Antibody variants against N(4)-acetylcytidine amidohydrolase

The target is N(4)-acetylcytidine amidohydrolase from Enterobacteriaceae: MQPNDITFFQRFQNDILAGRKTITIRDASESHFKAGDVLRVGRFEDDGYFCTIEVTGTSTVTLDTLNEKHAQQENMSLDELKRVIAEIYPNQTQFYVIDFKCL

The starting binder is an antibody Fv: VH: EVQLVQSGAEVKKPGSSVKVSCKASGGTFNDYNISWVRQAPGQGLEWMGVIIPILELTNYAQKFQGRVTITADESTSTAYMELSSLRSEDTAVYYCARSKENGTGYDYWGQGTLVTVSS VL: NFMLTQPHSVSESPGKTVTISCTRSSGSIGSNYVQWYQQRPGSAPTTVIYENSKRPSGVPDRFSGSIDSSSNSASLTISGLKTEDEADYYCQSADRRKIIEVFGGGTKLTVL

Modelled complex:
């Protein structure tokens, strides 16, 4: 069994599977993905595989340049998105956007 | 004014469970995380776990997996820590502590709850 | 997981300066914030340093925190020691990716 390439919190699983969440925002440790990459996806909580995604694009962003398009792609309000990012990455200012589609 | 007030001391028999409450006053309850930290007599501080409302997540130190449950009730601004299958080694003061984000430290501590496990 | 190692005890005279070290066993000390807590006997801990070097309101500026990447450690420095500083001191850090927190073993500060 191959290991998962990337994880998401369980609260996001249904949004990913339904295509409501089509990006993820990560720090530099996950800045190596590129368009065309095919990734096994697991839950953070139990590492359980739940889907495979294809990376469709990558870009960079700061908290100040996050916008309503990013929020829509994350399936949350912009205020909630900023709070979630600050929770996960409290001492980071540069982020990497990974666009994807569920296969 | 922010304040964390915990439930009172408890004396428990081995094999039972204890549930300690931590009521937060002041501020917006779901904007903050609640961690639980214990201290056995004469020992150091030991992190037990955290509840992070924005992520809908609880996480526990490996040592306590399967025995600890951390919950929260937003309507009463109260967090709870339940520890099951108690043994004498669980005799400790249990603290709740509040943080703004993961890894940013605690800005407020509860007064502590002594739990004594004896036959 | 990682460990944070502190000296078991330190002592120094009133008016002098003491430094308490906190060394991280794996992963970079700089990748996650370090906090310092003071605990007097019979009391709950209180925060004296958060986010490496910040002081909460009411904590005197003679308390300072720092990070040293080369030794993979943090330090709490207390200058102008007062007898009221006699307490246990704990460092604390995290692994944000695993969502875990770790305390150092604690340092007993004696002011003689």
């Amino acid at each position: 069994m191959q290991p998962n390439d990337i994880t998401f919190f369980q609260r996001f699983q249904n949004d990913i599977l339904a295509g409501r969440k089509t990006i993820t925002i990560r720090d530099a440790s996950e800045s190596h993905f590129k368009a065309g990459d095919v990734l096994r996806v697991g839950r953070f909580e139990d590492d359980g595989y739940f889907c495979t995604i294809e990376v469709t694009g990558t870009s960079t962003v700061t908290l100040d340049t996050l916008n309503e398009k990013h929020a829509q792609q994350e399936n949350m309000s912009l205020d909630e998105l900023k709070r979630v990012i600050a929770e996960i990455y409290p001492n980071q200012t540069q982020f990497y956007v990974i666009d994807f589609k569920c296969l | 004014e922010v304040q964390l007030v915990q439930s009172g001391a408890e004396v428990k028999k081995p094999g039972s469970s204890v549930k300690v409450s931590c009521k937060a006053s002041g501020g917006t309850f779901n904007d903050y995380n609640i961690s639980w930290v214990r201290q056995a007599p004469g020992q150091g501080l030991e992190w037990m776990g955290v509840i992070i409302p924005i992520l809908e997540l609880t996480n526990y130190a490996q040592k306590f997996q399967g025995r600890v449950t951390i919950t929260a009730d937003e309507s009463t601004s109260t967090a709870y820590m339940e520890l099951s299958s108690l043994r004498s080694e669980d005799t400790a003061v249990y603290y709740c502590a509040r943080s703004k984000e993961n890894g940013t430290g605690y800005d407020y501590w509860g007064q502590g709850t002594l739990v004594t496990v004896s036959s | 997981n990682f460990m944070l190692t502190q000296p078991h005890s330190v002592s120094e005279s009133p008016g002098k300066t003491v430094t308490i070290s906190c060394t991280r066993s794996s992963g970079s000390i700089g990748s996650n914030y370090v906090q310092w807590y003071q605990q007097r006997p019979g009391s709950a801990p209180t925060t004296v340093i958060y986010e490496n070097s910040k002081r909460p309101s009411g904590v005197p500026d003679r308390f300072s925190g720092s990070i040293d990447s080369s030794s993979n450690s943090a330090s709490l420095t207390i200058s102008g020691l007062k007898t009221e500083d006699e307490a246990d001191y704990y460092c604390q850090s995290a692994d944000r990716r695993k969502i875990i927190e770790v305390f150092g073993g604690g340092t007993k500060l004696t002011v003689l």

The site combines the target's helical residues Arg11, Arg83, Val84, Ala86, Glu87 and Ile88 with its loop residues Phe9, Phe44, Glu45, Pro90 and Asn91. Binder residues are marked VH or VL and numbered sequentially along each chain; unmarked residues are the target's. Every structure and effect on binding here is a computed prediction, not a measurement.

We begin with VH Ile54Val and VL Lys98Ser. The isoleucine, in CDR-H2, rests against Arg83, Val84 and Glu87 while its backbone hydrogen-bonds to Arg11; the lysine, in CDR-L3, grazes Phe44. Would you keep this design or drop it?

Keep it; predicted binding improves, making it the best design so far. Both new residues retain the old contacts, and VL Arg97 gains a salt bridge to Asp27. That bridge may help, but we cannot credit either replacement alone.

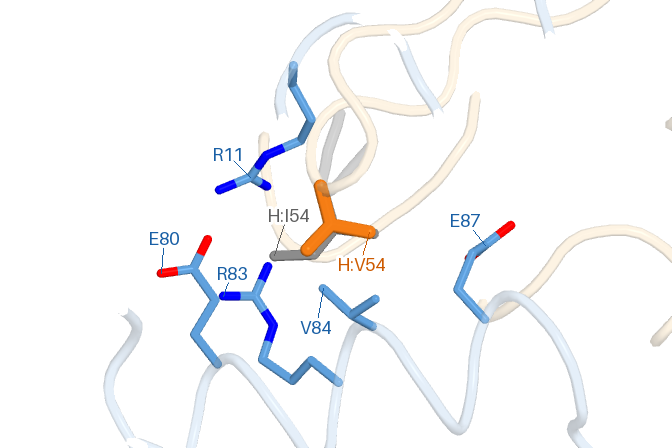
VH Ile54Val near Arg11, Arg83, Val84 and Glu87, with the old side chain gray, the new one orange and target residues blue. These views use one predicted model apiece and draw its polar contacts as dashes; the discussion ignores those that don't recur across predictions.

Now take VH Asn33Ser with VL Ser98Arg. The asparagine, in CDR-H1, hydrogen-bonds to Glu87, while VL Ser98 hardly reaches Phe44. Is binding lower or higher afterward?

Far lower, by prediction, and the binder cannot be placed reliably. Serine may be too short to reach Glu87, though the arginine could share the blame.

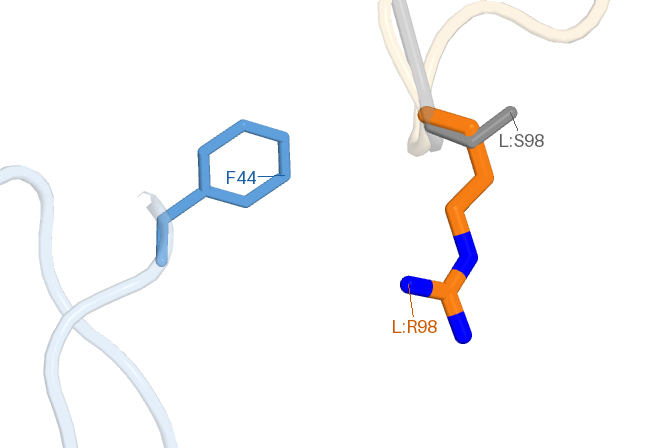
VL Ser98Arg beside Phe44, overlaid on the earlier design's pose.

In CDR-H2, VH Leu55 nestles among Phe9, Glu87 and Ile88, and VH Glu56 lies against Arg11. Any binding penalty from VH Leu55Phe with VH Glu56Tyr?

Yes, a large predicted penalty, with no dependable arrangement of the complex. A rigid ring may not fit where leucine does, and losing a negative charge beside Arg11 could also hurt.

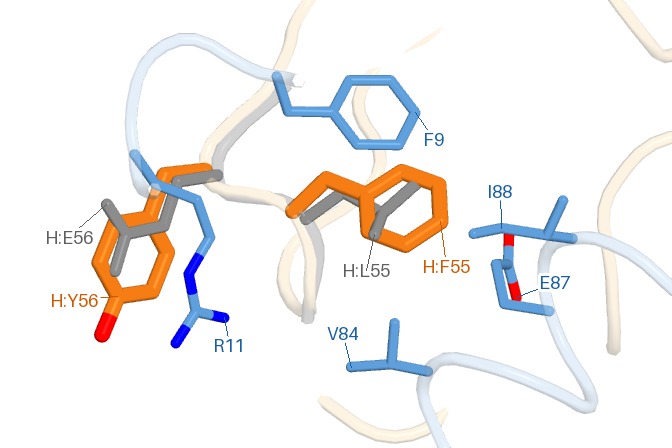
VH Leu55Phe and VH Glu56Tyr with Phe9, Arg11, Glu87 and Ile88.

Suppose we pair VH Asn30Tyr with VH Leu55Trp. The asparagine, in CDR-H1, only brushes Arg83; the leucine meets Phe9, Glu87 and Ile88. Would you keep this pair?

Drop it; modelled binding suffers badly, and the binder's placement is uncertain. Since the asparagine makes so little contact, the bulky tryptophan is the likelier cause.

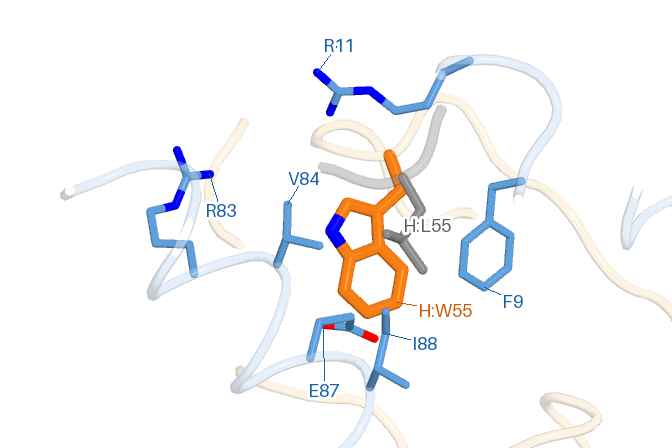
VH Leu55Trp near Phe9, Glu87 and Ile88, overlaid on the earlier design's pose.

Next, VH Leu55Trp comes with VH Asp31Gln, which replaces a CDR-H1 aspartate salt-bridged to Arg83. Is binding lower or higher than in the best design so far?

Much lower, as computed. The binder sits differently, with the tryptophan against Val38, Thr52 and Leu103 and the glutamine lacking a stable partner. The ring plausibly cannot fit the leucine's place, and the lost bridge may add to the cost.

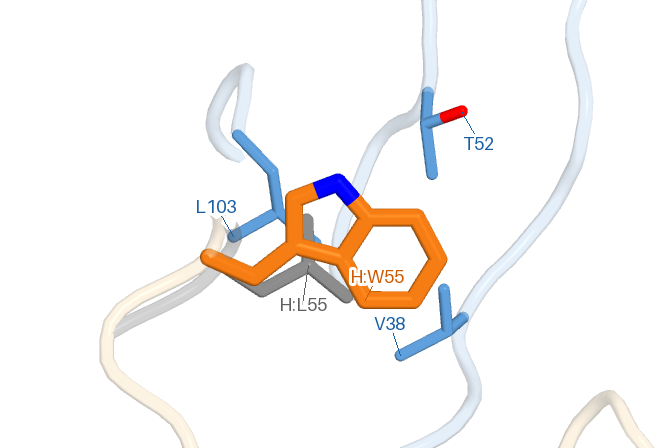
VH Leu55Trp with Val38, Thr52 and Leu103, the earlier binder overlaid on this design's pose.

VH Glu101, in CDR-H3, lies against Glu87. VL Arg97, in CDR-L3, forms a salt bridge to Asp27 and a hydrogen bond to Ser29. Any penalty from VH Glu101Phe with VL Arg97Lys?

None; it's a predicted bonus, and we carry both forward. The phenylalanine covers Ala86, Glu87 and Pro90, while the lysine keeps the Ser29 bond without the bridge. Removing a negative charge beside Glu87 may explain the gain, although neither replacement is tested alone.

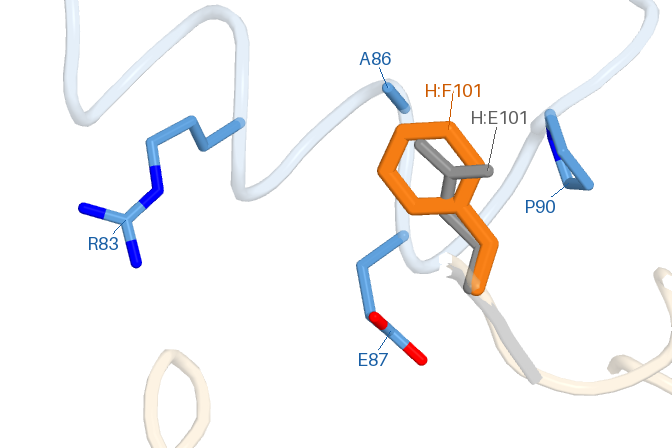
VH Glu101Phe with Arg83, Ala86, Glu87 and Pro90.

Consider VH Leu55His with VL Lys97Thr, replacing the leucine beside Phe9, Glu87 and Ile88 and the lysine bonded to Ser29. Keep it or drop it?

Drop it; expected binding falls sharply, and no trustworthy pose emerges. Polar histidine probably suits the greasy Phe9 and Ile88 poorly, and threonine may fall short of Ser29.

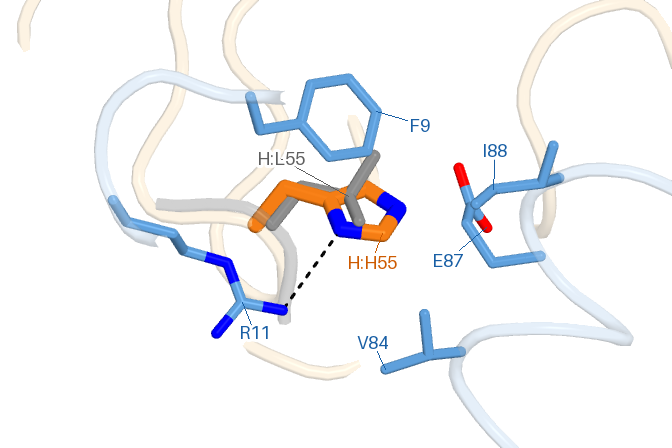
VH Leu55His with Phe9, Glu87 and Ile88.

VH Thr104, in CDR-H3, leans on Pro90, and VL Ser98 skims Phe44. Is binding lower or higher after VH Thr104Pro and VL Ser98Gln?

Far lower in the prediction. The glutamine still skims Phe44, but the proline makes no lasting contact. VH Phe101 also loses Ala86, and VH Asn102 loses its backbone hydrogen bond to Glu87. Proline restricts the backbone, so it probably reshapes the loop.

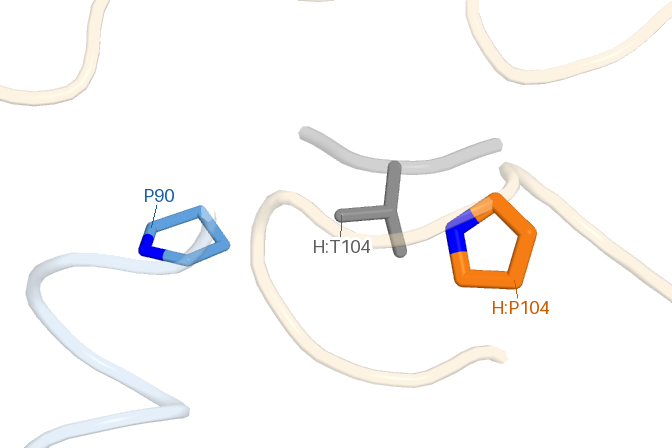
VH Thr104Pro beside Pro90.

VH Asn33 hydrogen-bonds to Glu87, and VH Phe101 spans Ala86, Glu87 and Pro90. Any penalty from VH Asn33His with VH Phe101Lys?

Yes, a heavy computed penalty, and the pose is unresolved. Lysine might seem a natural partner for Glu87, so suspicion falls on histidine disturbing the asparagine's bond, but we cannot separate the two.

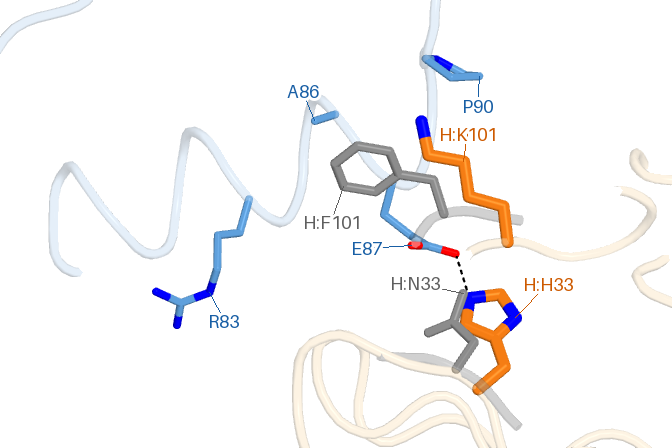
VH Asn33His and VH Phe101Lys with Ala86, Glu87 and Pro90.

Now VH Phe101Ser exchanges that same ring for a small polar group, and VL Ser98Lys restores the starting residue at the fringe of Phe44. Would you keep this design or drop it?

Keep it; modelled binding improves, and it becomes the best design so far. The serine touches Glu87 and Pro90 but not Ala86, and the lysine merely grazes Phe44. These contacts don't explain the gain, though they suggest the ring is dispensable.

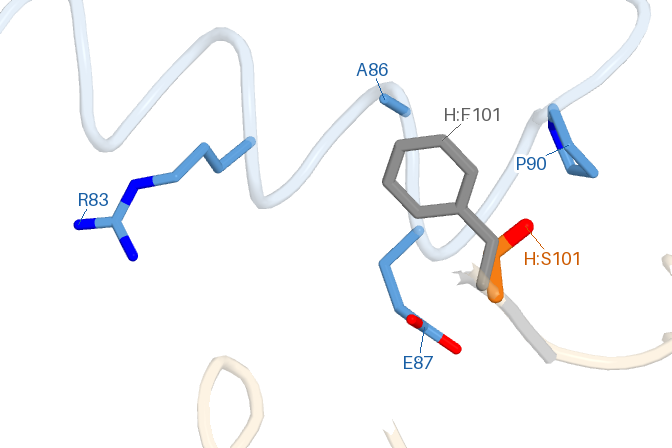
VH Phe101Ser with Arg83, Ala86, Glu87 and Pro90.

From here, try VH Leu55Trp with VH Ser101Tyr. The leucine contacts Phe9, Glu87 and Ile88, the serine Glu87 and Pro90. Does binding go down or up?

Down, and by a wide predicted margin, with no convincing placement. Tryptophan at VH position 55 has now fared badly with three different partners, which strengthens the case for crowding.

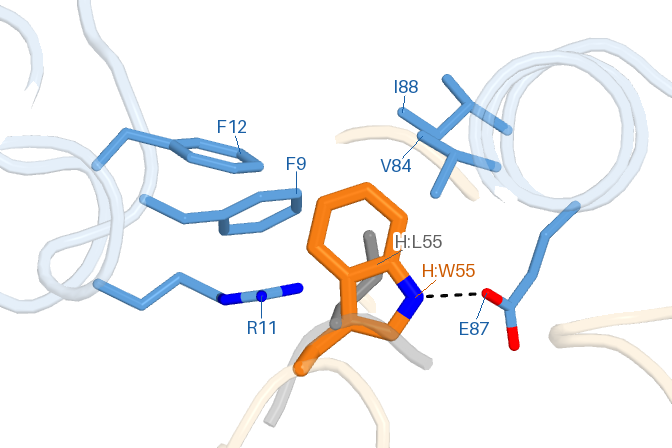
VH Leu55Trp with Phe9, Phe12, Glu87 and Ile88.

VH Ile52, in CDR-H2, presses against Glu87, as does VH Ser101. Is there a cost to VH Ile52Lys with VH Ser101Trp?

Yes, a steep one in computed binding, and the complex has no reliable geometry. Opposite charges do not guarantee a salt bridge: lysine may lose the isoleucine's snug fit and be costly to bury, or the tryptophan may be too large.

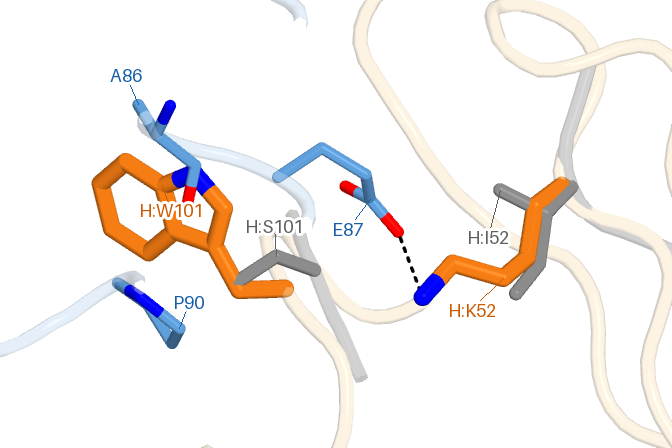
VH Ile52Lys and VH Ser101Trp with Ala86, Glu87 and Pro90.

Take VH Val54Ile with VH Lys100Ala. The valine touches Arg83, Val84 and Glu87 and bonds through its backbone to Arg11; the lysine, in CDR-H3, scarcely meets Glu87. Keep or drop?

Either way; predicted binding hardly shifts, so the best design so far stands. The contacts are unchanged, suggesting that either branched side chain fits and that the lysine's charge adds little.

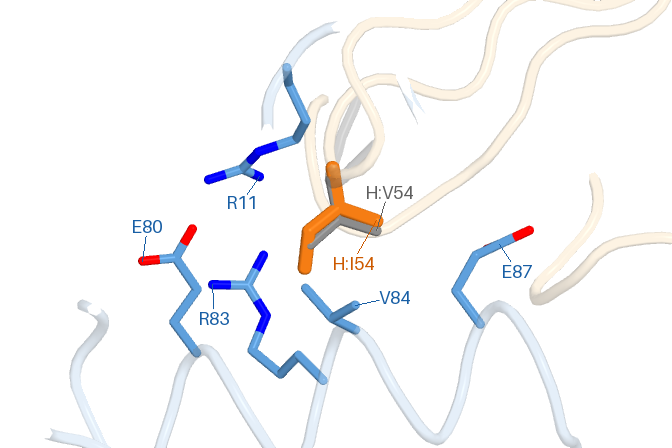
VH Val54Ile with Arg11, Arg83, Val84 and Glu87.

Pair VH Val54Ile instead with VH Ser101Ile, replacing the serine against Glu87 and Pro90. Is binding lower or higher?

Neither; it is computed to be essentially the same, and we carry neither forward. VH Ile54 keeps the valine's contacts, VH Ile101 adds Ala86, and VL Tyr33 meets Pro90. Extra contact here apparently buys little.

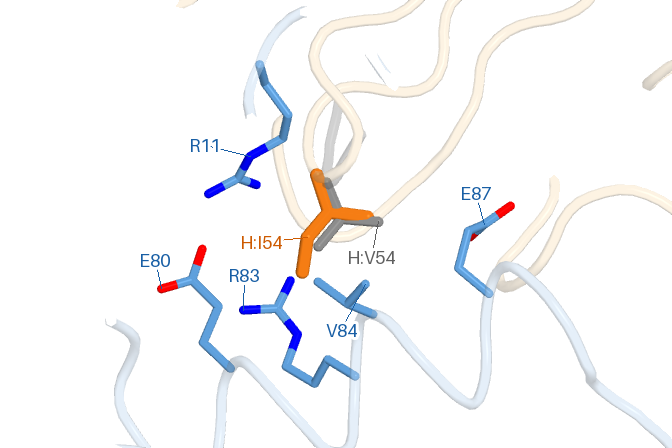
VH Val54Ile with Arg11, Glu80, Arg83, Val84 and Glu87.

VL Ile99, in CDR-L3, rests on Phe9 and Phe44, while VH Asn33 holds its hydrogen bond to Glu87. Any penalty from VH Asn33Trp with VL Ile99Val?

Yes, a large one is predicted, and the binder finds no clear position. Tryptophan probably cannot reproduce the small amide's bond, and the shorter valine may loosen contact with the two target rings.

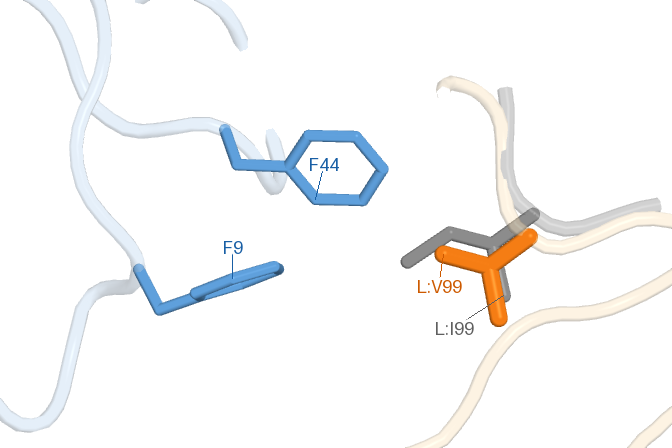
VL Ile99Val with Phe9 and Phe44, overlaid on the earlier design's pose.

Back in CDR-H3, VH Lys100 brushes Glu87 and VH Ser101 touches Glu87 and Pro90. Would you keep VH Lys100Pro with VH Ser101Val?

Drop it; expected binding suffers greatly. The proline still brushes Glu87, and the valine contacts only Glu87. VH Asn102 loses its backbone bond to Glu87, and VH Thr104 leaves Pro90. New contacts fail to compensate: a backbone hydrogen bond between VH Asn30 and Arg83, VH Leu55 against Val84, and a salt bridge from VL Arg96 to Glu87. Since alanine and isoleucine are tolerated at these respective positions, proline distorting the loop is the likelier cause.

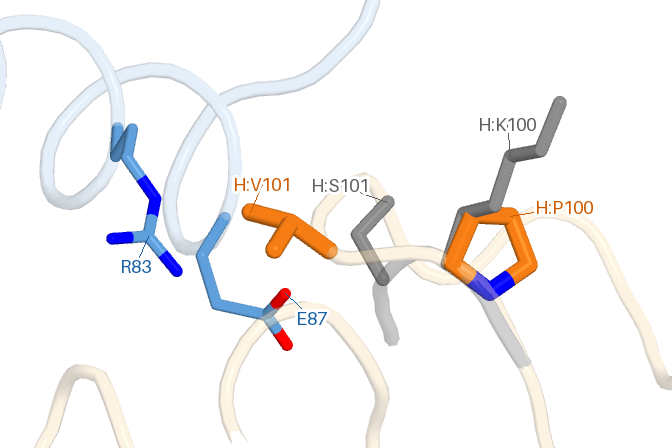
VH Lys100Pro and VH Ser101Val with Arg83 and Glu87, the earlier binder overlaid on this design's pose.

Consider VH Ser101Gly with VH Asn102Phe. The serine lies on Glu87 and Pro90, and the asparagine's backbone bonds to Glu87. Is binding lower or higher?

Lower, by prediction. The phenylalanine preserves the backbone bond and VH Leu55 gains Val84, but the glycine hardly reaches Glu87. Lost packing and a floppier loop may be responsible, though the phenylalanine could contribute.

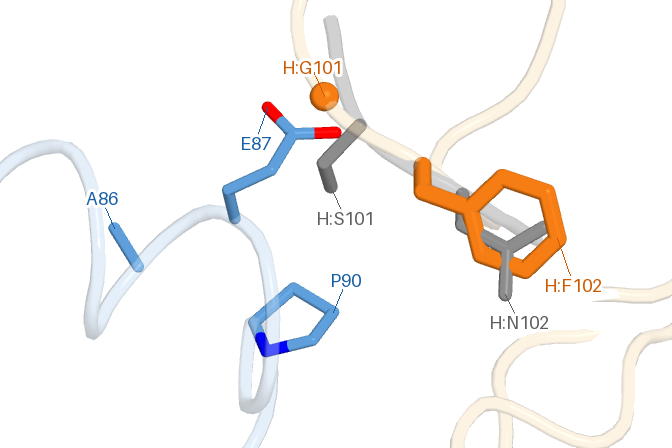
VH Ser101Gly and VH Asn102Phe with Ala86, Glu87 and Pro90.

The best design overall carries VH Ile54Val, VH Glu101Ser and VL Arg97Lys, and is predicted to bind far better than the start: VH: EVQLVQSGAEVKKPGSSVKVSCKASGGTFNDYNISWVRQAPGQGLEWMGVIIPVLELTNYAQKFQGRVTITADESTSTAYMELSSLRSEDTAVYYCARSKSNGTGYDYWGQGTLVTVSS VL: NFMLTQPHSVSESPGKTVTISCTRSSGSIGSNYVQWYQQRPGSAPTTVIYENSKRPSGVPDRFSGSIDSSSNSASLTISGLKTEDEADYYCQSADRKKIIEVFGGGTKLTVL

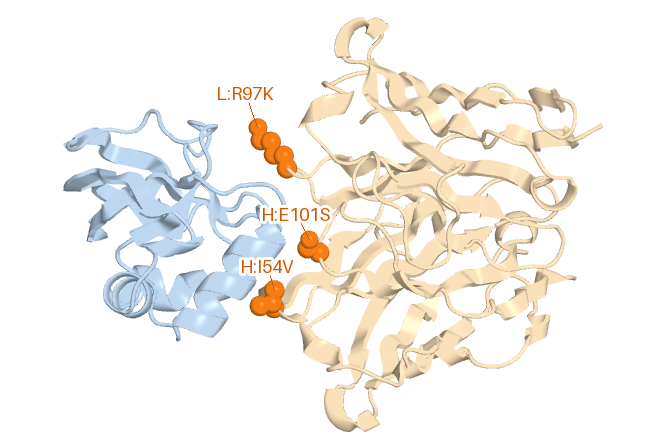
The whole final complex, target pale blue and binder pale orange, with side chains that differ from the start as orange spheres.

So what does this target want? Replacements always come in pairs here, so single-position preferences are inferences. The predictions favor surrounding Glu87, with hydrogen bonds from VH Asn33 and the backbone of VH Asn102 and packing from VH Ile52. They favor moderately sized aliphatic side chains nearby: valine or isoleucine at VH position 54 against Val84, VH Leu55 against Phe9 and Ile88, and VH Leu57 and VL Ile99 against Phe9 and Phe44. VH Glu56 meets Arg11, while VH Thr104 and VL Arg96 cover Pro90.

At VH position 101 the predictions favor an uncharged residue, with serine and isoleucine faring similarly. They disfavor rings at VH position 55, replacing VH Asn33, proline at VH positions 100 and 104 and, more tentatively, a charge at VH position 52 or glycine at VH position 101.